The target was the bacterial RS21-C6 protein.

Target sequence: MNTLKENPTLADLQSQVKEFCEERGWNKNSNLVILSGLVEELGELTRAMRDYRGEWEQDGKESKKGQKHHLEGEFADVLNYLLDLANYFDIDLEKAYREKWEINQTRKWNNENKT

Starting nanobody binder, numbered sequentially along the chain, as is the target: QVQLVESGGGLVQPGGSLRLSCAASGFTVSRYTMAWFRQAPGKEREGVSWLIKNGTFTTYVDSVKDRFTISRHNANNTVYLQMNMLKPEDTAIYYCAATRRAFFFLGEEDYYYWGQGTQVTVSS

The predicted pose of the binder on its target:
Amino acid sequence: MNTLKENPTLADLQSQVKEFCEERGWNKNSNLVILSGLVEELGELTRAMRDYRGEWEQDGKESKKGQKHHLEGEFADVLNYLLDLANYFDIDLEKAYREKWEINQTRKWNNENKT
Amino acid sequence: QVQLVESGGGLVQPGGSLRLSCAASGFTVSRYTMAWFRQAPGKEREGVSWLIKNGTFTTYVDSVKDRFTISRHNANNTVYLQMNMLKPEDTAIYYCAATRRAFFFLGEEDYYYWGQGTQVTVSS
Repeated sequence: MNTLKENPTLADLQSQVKEFCEERGWNKNSNLVILSGLVEELGELTRAMRDYRGEWEQDGKESKKGQKHHLEGEFADVLNYLLDLANYFDIDLEKAYREKWEINQTRKWNNENKT
Repeated sequence: QVQLVESGGGLVQPGGSLRLSCAASGFTVSRYTMAWFRQAPGKEREGVSWLIKNGTFTTYVDSVKDRFTISRHNANNTVYLQMNMLKPEDTAIYYCAATRRAFFFLGEEDYYYWGQGTQVTVSS
């Protein structure tokens, strides 16, 4: 059993998803299949958020604690699909995020420093 | 109330086929990850087949790969397990299970709803 590190990096999470999918042949799915899963889970996340906020009744009378637990699961589901999609395109998420962040934060972010 | 009811088990000779059914009530099967687990006498319950709720991911334990097929029929709210080329080692009680989790949640500890089980016996 692969045990996730206590403070996993994005690379650790991407590797775990990649290994899991490769072991099961799921790495052969098209990016559109992965994207459709992500979009569906975003809808489920939205529903879980509204349930947690008390905006409408959902599947009976779950407690606030149970609704939070369900919401947490939807965040994990969305993250896993995003990681899978990033792996499909061989995107290093940490590097991509860091480069964008640094561009937005530097004093060289002006007309001369376009990327 | 949520219920999962398995049917279709029975006695079959090696090399034969069976189709298990799992009829669900109290929830819509398309919104759940559906799975089949089995427990042979004296052994721990093990996962057999999974159909992820988006309907695009399936997986199987290695020992049944290419012999078993999980499917879902949304109109009758039922999940099926087609079992072909059955072996004596497939003898077990088969359970249908459901969870709201997607992706990566294949262990029995992640499944909230369970059926009563249906016996499959493969012997000559």

All structures and binding changes described here were computational predictions, not experimental observations.

## Variant 1: R100Y + R101N

Upon R100Y + R101N in the binder's CDR3, the complex was predicted to form less readily than with the starting design. Two positive side chains became neutral, but neither design could be placed reliably on the target, so no contacts explained the difference. The starting design remained the running best.

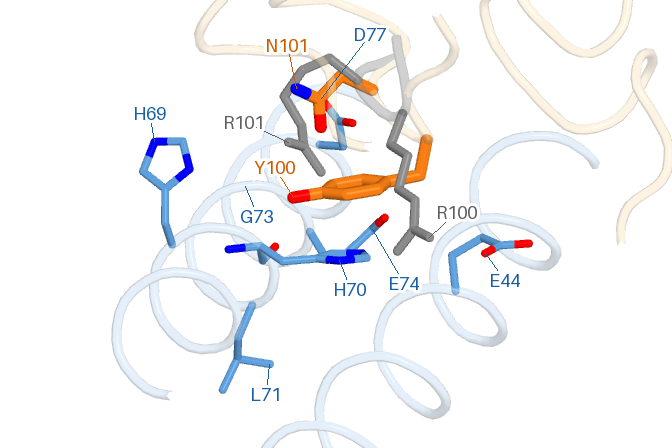
R100Y + R101N near target E44, H70, E74 and D77, with old side chains in gray, new ones in orange and target residues in blue. Dashes in these pictures mark polar contacts in a single prediction; some don't hold up in repeat predictions, and the text doesn't count them.

## Variant 2: F57R

F57R in CDR2 was highly favorable for predicted binding. With phenylalanine, the binder had no well-defined position. With arginine it settled onto the target, and R57 lay against target W26, hydrogen-bonded to N29 and formed a salt bridge with D84. Arginine probably suited this spot because it can cover an aromatic ring while its charged tip reaches polar partners. This variant became the running best.

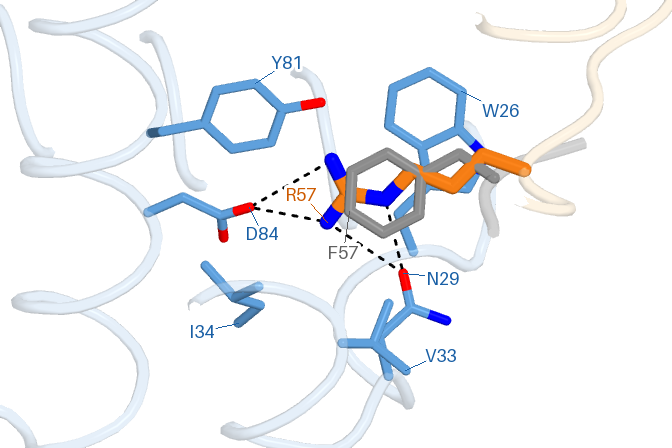
F57R with target W26, N29 and D84.

## Variant 3: R57V + A102Y

Predicted binding after R57V + A102Y was far worse than that of the running best, and the binding mode became uncertain. Valine could not replace the polar bonds of binder R57. In CDR3, A102 had rested against target D77 and Y81, with a backbone hydrogen bond to D77, and tyrosine may have been too large there. Either mutation could have been responsible.

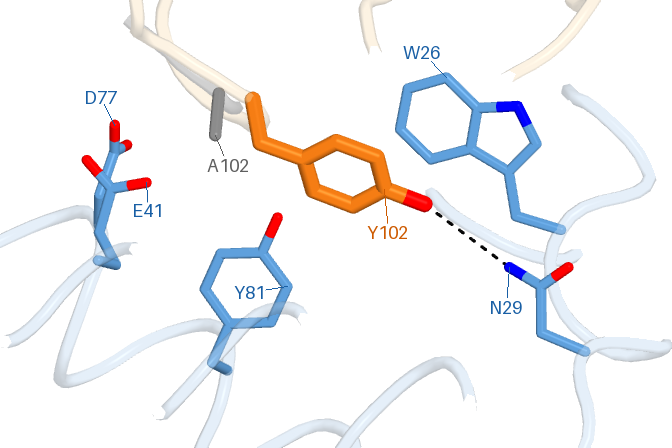
A102Y with target E41, D77 and Y81.

## Variant 4: T59F + A102N

The T59F + A102N variant was expected to bind much more weakly than the running best, and it had no reliable placement. Binder T59, in CDR2, had touched target R24, while A102 had sat against target D77 and Y81. Both replacements added bulk, so crowding was a plausible cause, though neither was tested alone.

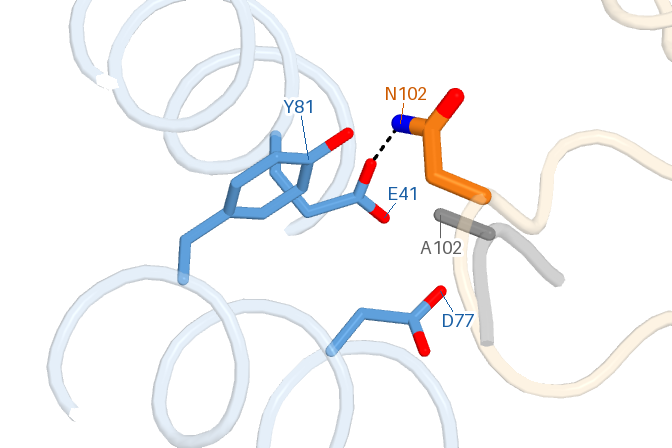
A102N with target E41, D77 and Y81.

## Variant 5: K53P + R57V

With K53P + R57V in place, the modelled binder bound far worse and lost its defined position. Binder K53 had formed salt bridges with target E41 and E74, and R57 with target D84. The mutations stripped CDR2 of positive charge facing an acidic surface, and proline may also have bent the loop. Their effects could not be separated.

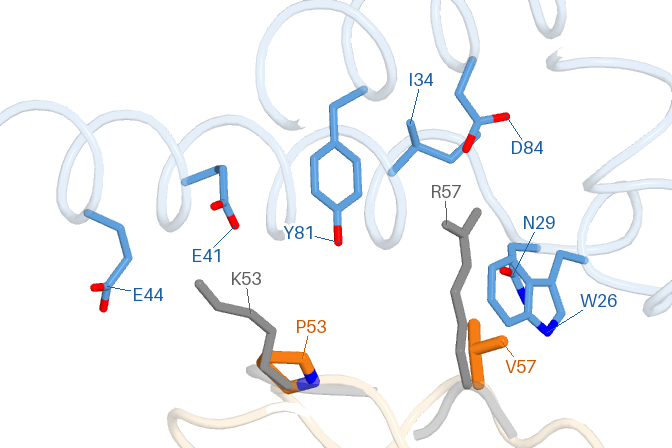
K53P + R57V laid onto the earlier design's pose, with target W26, N29, E41 and D84.

## Variant 6: N54S

Upon N54S, the complex was predicted to form about as readily as before. Binder N54, in CDR2, had packed against target E40 and hydrogen-bonded to it, whereas the shorter serine only grazed it. Elsewhere, binder F103 lost a backbone hydrogen bond to target D77 but gained contact with D84, and binder T59 reached target W26. The asparagine's bond appeared dispensable, and the running best was unchanged.

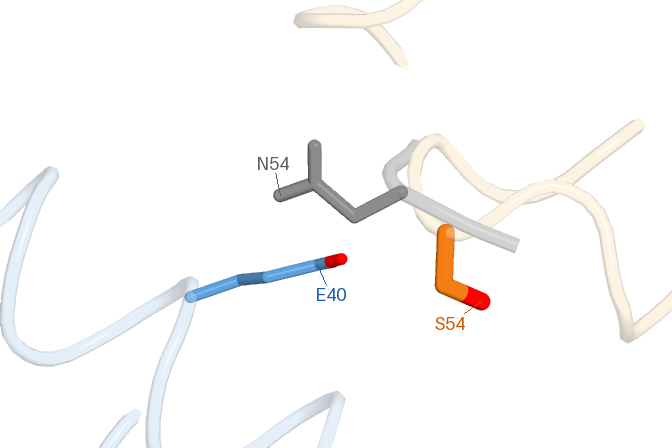
N54S with target E40.

## Variant 7: L106P + Y112D

L106P + Y112D was unfavorable for predicted binding. Both CDR3 residues had been peripheral, with L106 brushing target F20 and R24, and Y112 brushing target H69 and H70. Neither replacement kept a stable contact. The salt bridge from binder R101 to target E74 and the backbone bond from binder F103 to target D77 also disappeared, suggesting that the cost came from a shift in the loop.

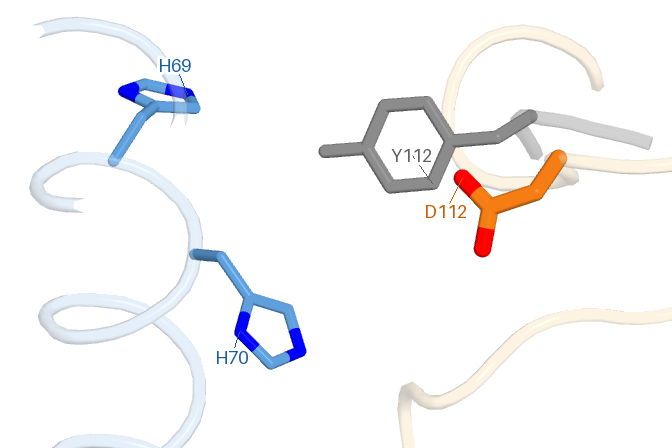
Y112D with target H69 and H70.

## Variant 8: R57Y + F103N

Computed binding after R57Y + F103N was far worse than that of the running best, with no dependable binding mode. Tyrosine put an uncharged ring back at binder position 57, giving up the charge that had paired with target D84. In CDR3, F103 had nestled against target F20, N80 and Y81, a largely aromatic patch that asparagine would probably cover poorly. Both changes could have contributed.

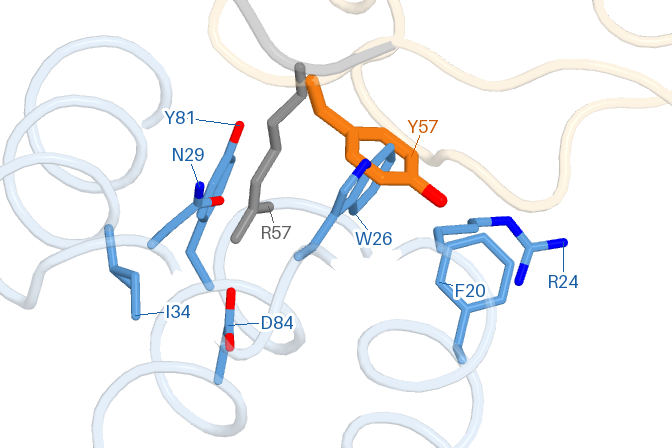
R57Y + F103N laid onto the earlier design's pose, with target F20, W26, Y81 and D84.

## Variant 9: F105W + D110I

The F105W + D110I variant was predicted to bind more weakly than the running best. In CDR3, F105 had packed against target F20 and W26, but tryptophan left that patch and hydrogen-bonded to target D77. Isoleucine could not keep the hydrogen bond from binder D110 to target H69. The new bond apparently did not make up for these losses.

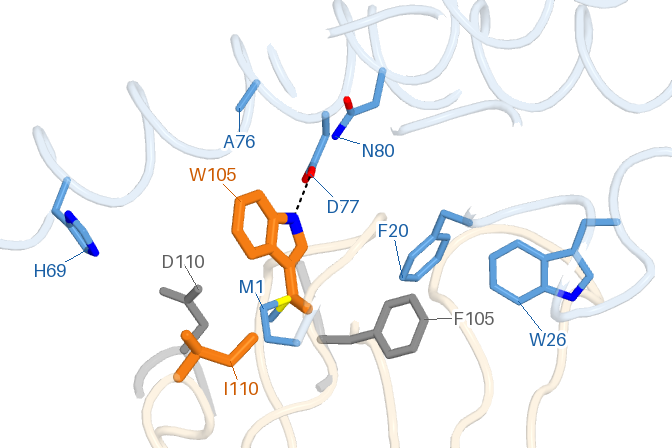
F105W + D110I with target F20, W26, H69 and D77.

## Variant 10: I52S + R57L

With I52S + R57L in place, predicted binding was far worse and the binder's placement was unresolved. Both CDR2 residues had leaned on target W26. Serine offered less nonpolar surface, and leucine could not bond to target N29 or D84. Every replacement of R57 had lost the defined binding mode, although each came with a second mutation.

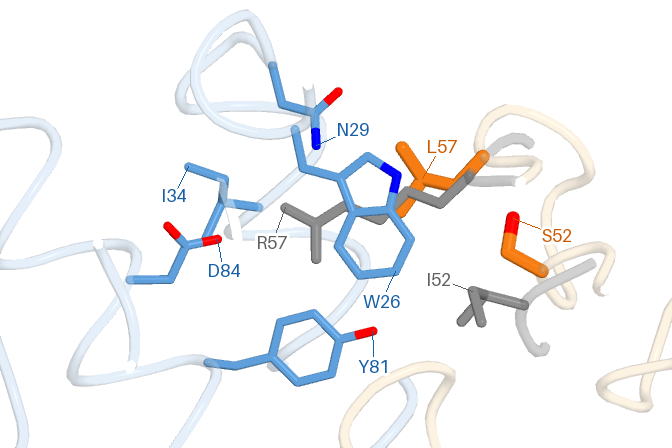
I52S + R57L with target W26, N29 and D84.

## Variant 11: N54S + T58W

Upon N54S + T58W, the complex was predicted to form more readily, and both mutations entered the running best. Binder S54 again only grazed target E40, and W58, also in CDR2, kept threonine's backbone hydrogen bond to target W26. Nearby, binder K53, T56 and T59 gained contact with target E40, V33 and W26, respectively, while some other packing was lost.

Because N54S alone had been neutral, the gain pointed to T58W, alone or in concert with serine. The tryptophan side chain made no new target contact, so the mechanism was unclear, though it may have repositioned CDR2.

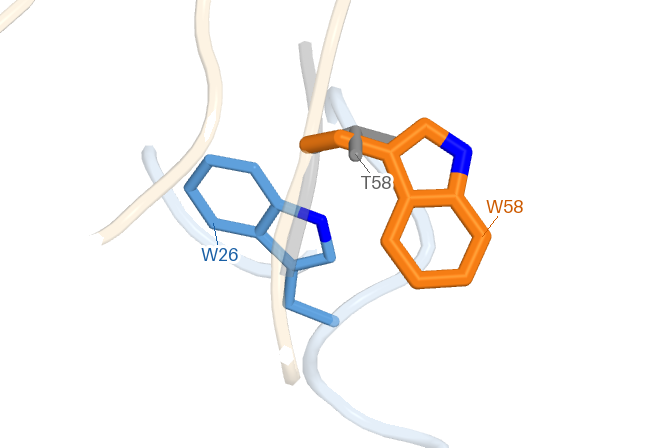
T58W with target W26.

## Variant 12: R101L + Y112V

R101L + Y112V in CDR3 was unfavorable for computed binding. Leucine preserved binder R101's contact with target G73 but not its salt bridges to E74 and D77. Binder position 112 had no lasting target contact before or after. The lost charge pairing was therefore the likelier cause, although it was not isolated.

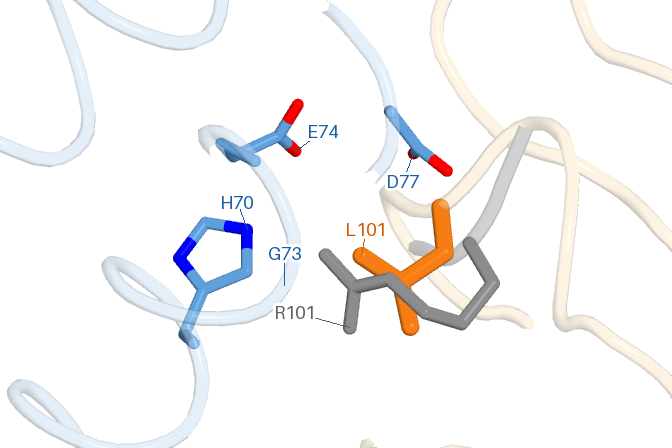
R101L with target H70, G73, E74 and D77.

## Variant 13: I52W

Predicted binding after I52W was far worse than that of the running best. Isoleucine and tryptophan both made only glancing contact with target Y81, so direct contacts did not explain the drop. However, binder K53 lost its packing against target E40, and binder R101 lost its contacts with target G73 and D77. The large ring may have displaced the surrounding loops.

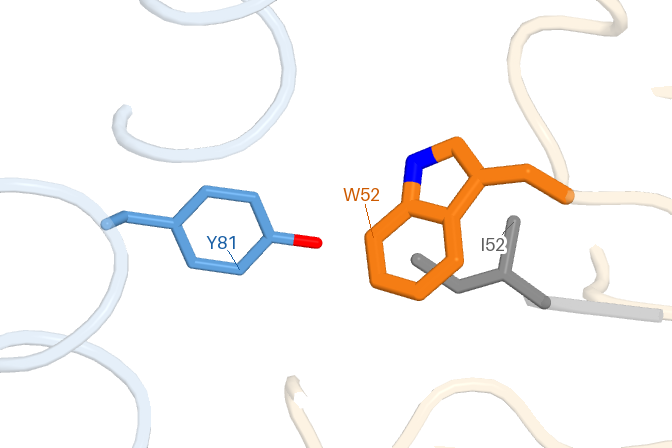
I52W with target Y81.

## Variant 14: T56G + L106D

The T56G + L106D variant was expected to bind more strongly than the running best, and it took over that role. Glycine gave up binder T56's contact with target V33. In CDR3, D106 exchanged leucine's packing on target F20 for a salt bridge with target R24. Binder I52 regained target W26, K53 paired with target E74, and S54 settled against target E40, while binder R100 lost its salt bridge to target E44. The new charge pair and a more flexible CDR2 were both plausible contributors, but neither mutation was tested alone.

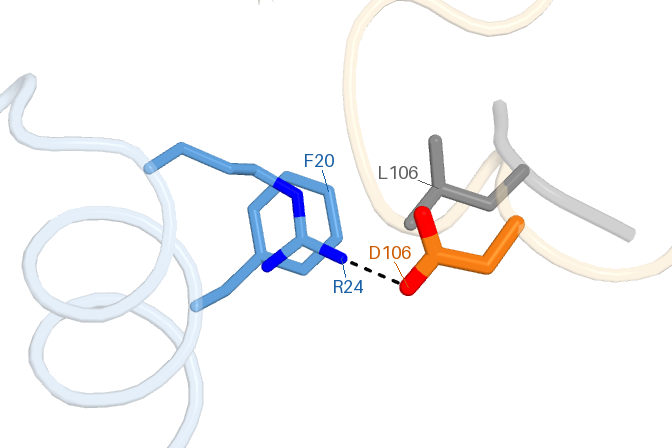
L106D with target F20 and R24.

## Variant 15: W58T + F105P

With W58T + F105P in place, the modelled binder bound far worse. Threonine retained the backbone bond to target W26, but P105 hardly reached target F20, whereas F105 had packed against both F20 and W26. Binder S54 also lost a hydrogen bond to target Y81. Removing the ring at 105 probably mattered, though the reversal at 58 may have added to the cost.

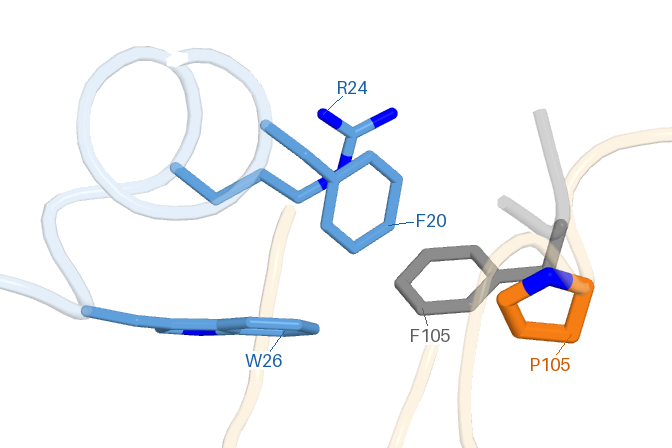
F105P with target F20, R24 and W26.

## Variant 16: T59P

Upon T59P, the complex was predicted to form far less readily, and the binder could no longer be positioned reliably. Binder T59 had rested against target R24 and W26. Proline lacks a backbone NH and restricts the chain, so it may have distorted the segment carrying binder R57 and the backbone bond from W58 to target W26.

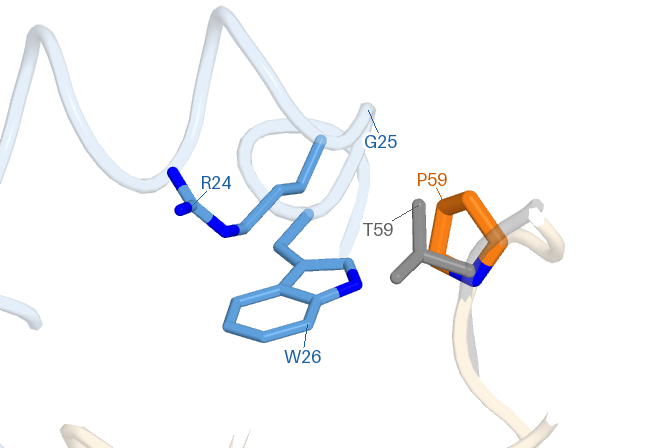
T59P with target R24, G25 and W26.

## Variant 17: S54D + F105I

S54D + F105I was highly unfavorable for predicted binding. In the running best, binder S54 was tucked against target E40, E41 and Y81, hydrogen-bonding to E41 and Y81. Aspartate kept a bond to Y81 but lost E41 and brought negative charge close to E40. Binder I105 held target F20 but not W26. Repulsion and reduced aromatic packing probably outweighed the salt bridges that binder R101 regained with target E74 and D77.

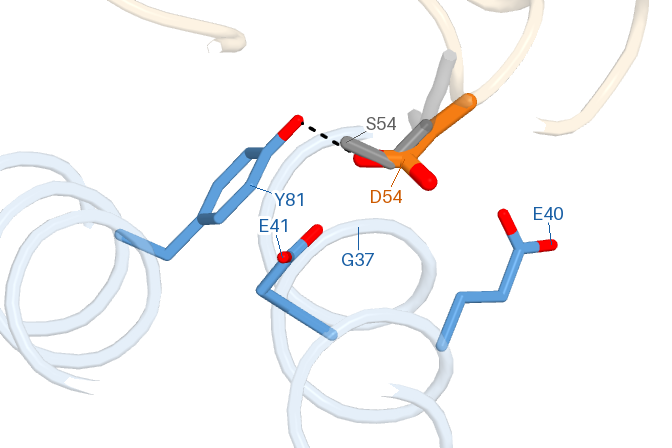
S54D with target G37, E40, E41 and Y81.

## Variant 18: S54V + G55S

Computed binding after S54V + G55S was far worse than that of the running best. Binder V54 still touched target E40, but serine's hydrogen bonds to target E41 and Y81 were gone. Binder S55 lost the backbone bond that glycine had made to target E40. This part of CDR2 seemed to need a polar group at 54, glycine's flexibility at 55, or both.

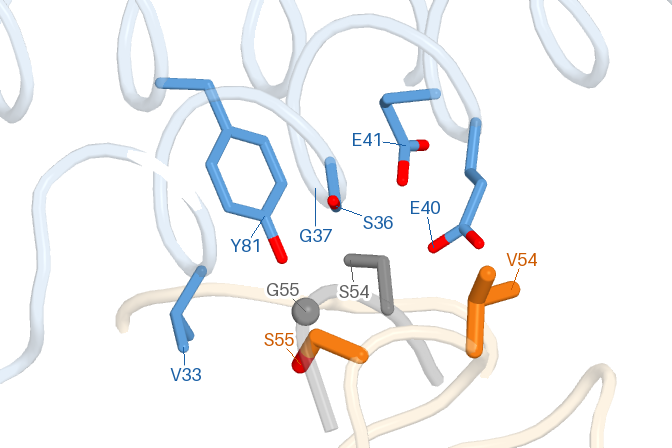
S54V + G55S with target E40, E41 and Y81.

## Variant 19: W58T + R101E

The W58T + R101E variant was predicted to bind more weakly than the running best. The backbone bond from binder position 58 to target W26 again survived. Binder R101 had only skimmed target D77, but glutamate placed a like charge beside it, and neighboring A102 lost its packing and backbone bond to D77. Repulsion was a reasonable explanation, although the loss of W58 could also have counted.

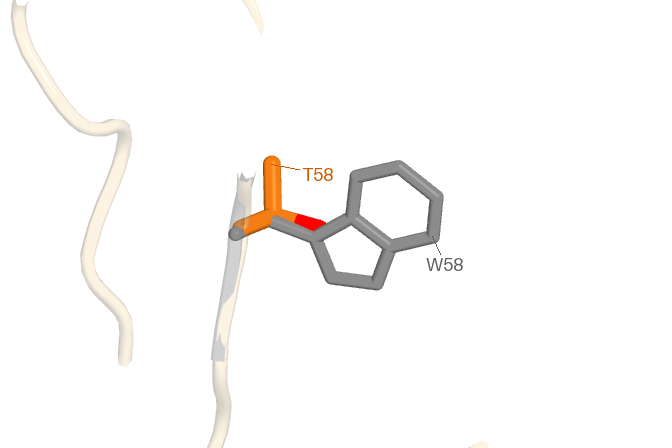
W58T, with no target residue close enough to be drawn.

## The best design and what the target wants

Variant 14 was the best overall, carrying N54S + T56G + F57R + T58W + L106D. It had a confidently modelled interface and was predicted to bind far better than the starting design.

Final sequence: QVQLVESGGGLVQPGGSLRLSCAASGFTVSRYTMAWFRQAPGKEREGVSWLIKSGGRWTYVDSVKDRFTISRHNANNTVYLQMNMLKPEDTAIYYCAATRRAFFFDGEEDYYYWGQGTQVTVSS

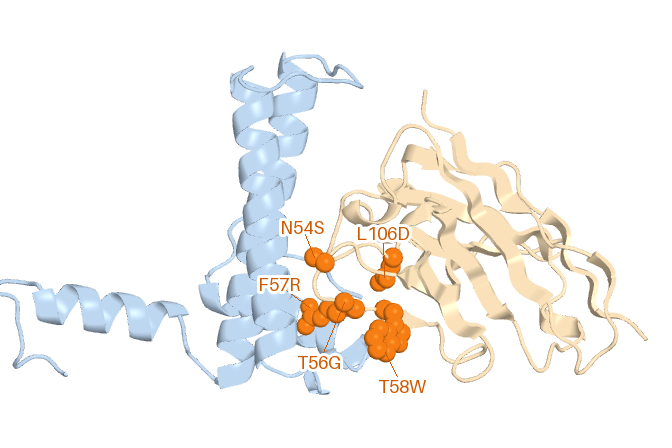
The whole final complex, with the target in pale blue, the binder in pale orange and side chains that differ from the start as orange spheres.

The predictions favored an interface carried by CDR2 and CDR3. The clearest preference was for arginine at binder position 57, spanning target W26, N29 and D84. Binder K53 supplied positive charge to target E41, E74 and D77. At the edges, binder R31 in CDR1 paired with target E44, R100 with target E62, and the acidic D106 with target R24.

The target's aromatic surface around F20, W26 and Y81 was best matched by the binder's phenylalanines at 103 to 105, supported by I52 and T59. Small binder residues suited the close approaches: S54 at target E41 and Y81, G55 at target E40, and A102 at target D77. Tryptophan at 58 was favored for reasons its contacts left unclear, and glycine at 56 was supported only in combination with D106.

On the binder, the predictions argued most directly against tryptophan at 52 and proline at 59. Paired mutations also suggested avoiding uncharged residues at 57, extra bulk at 102, replacement of F103 or F105, loss of positive charge at 53 or 101, and acidic side chains facing target E40 or D77.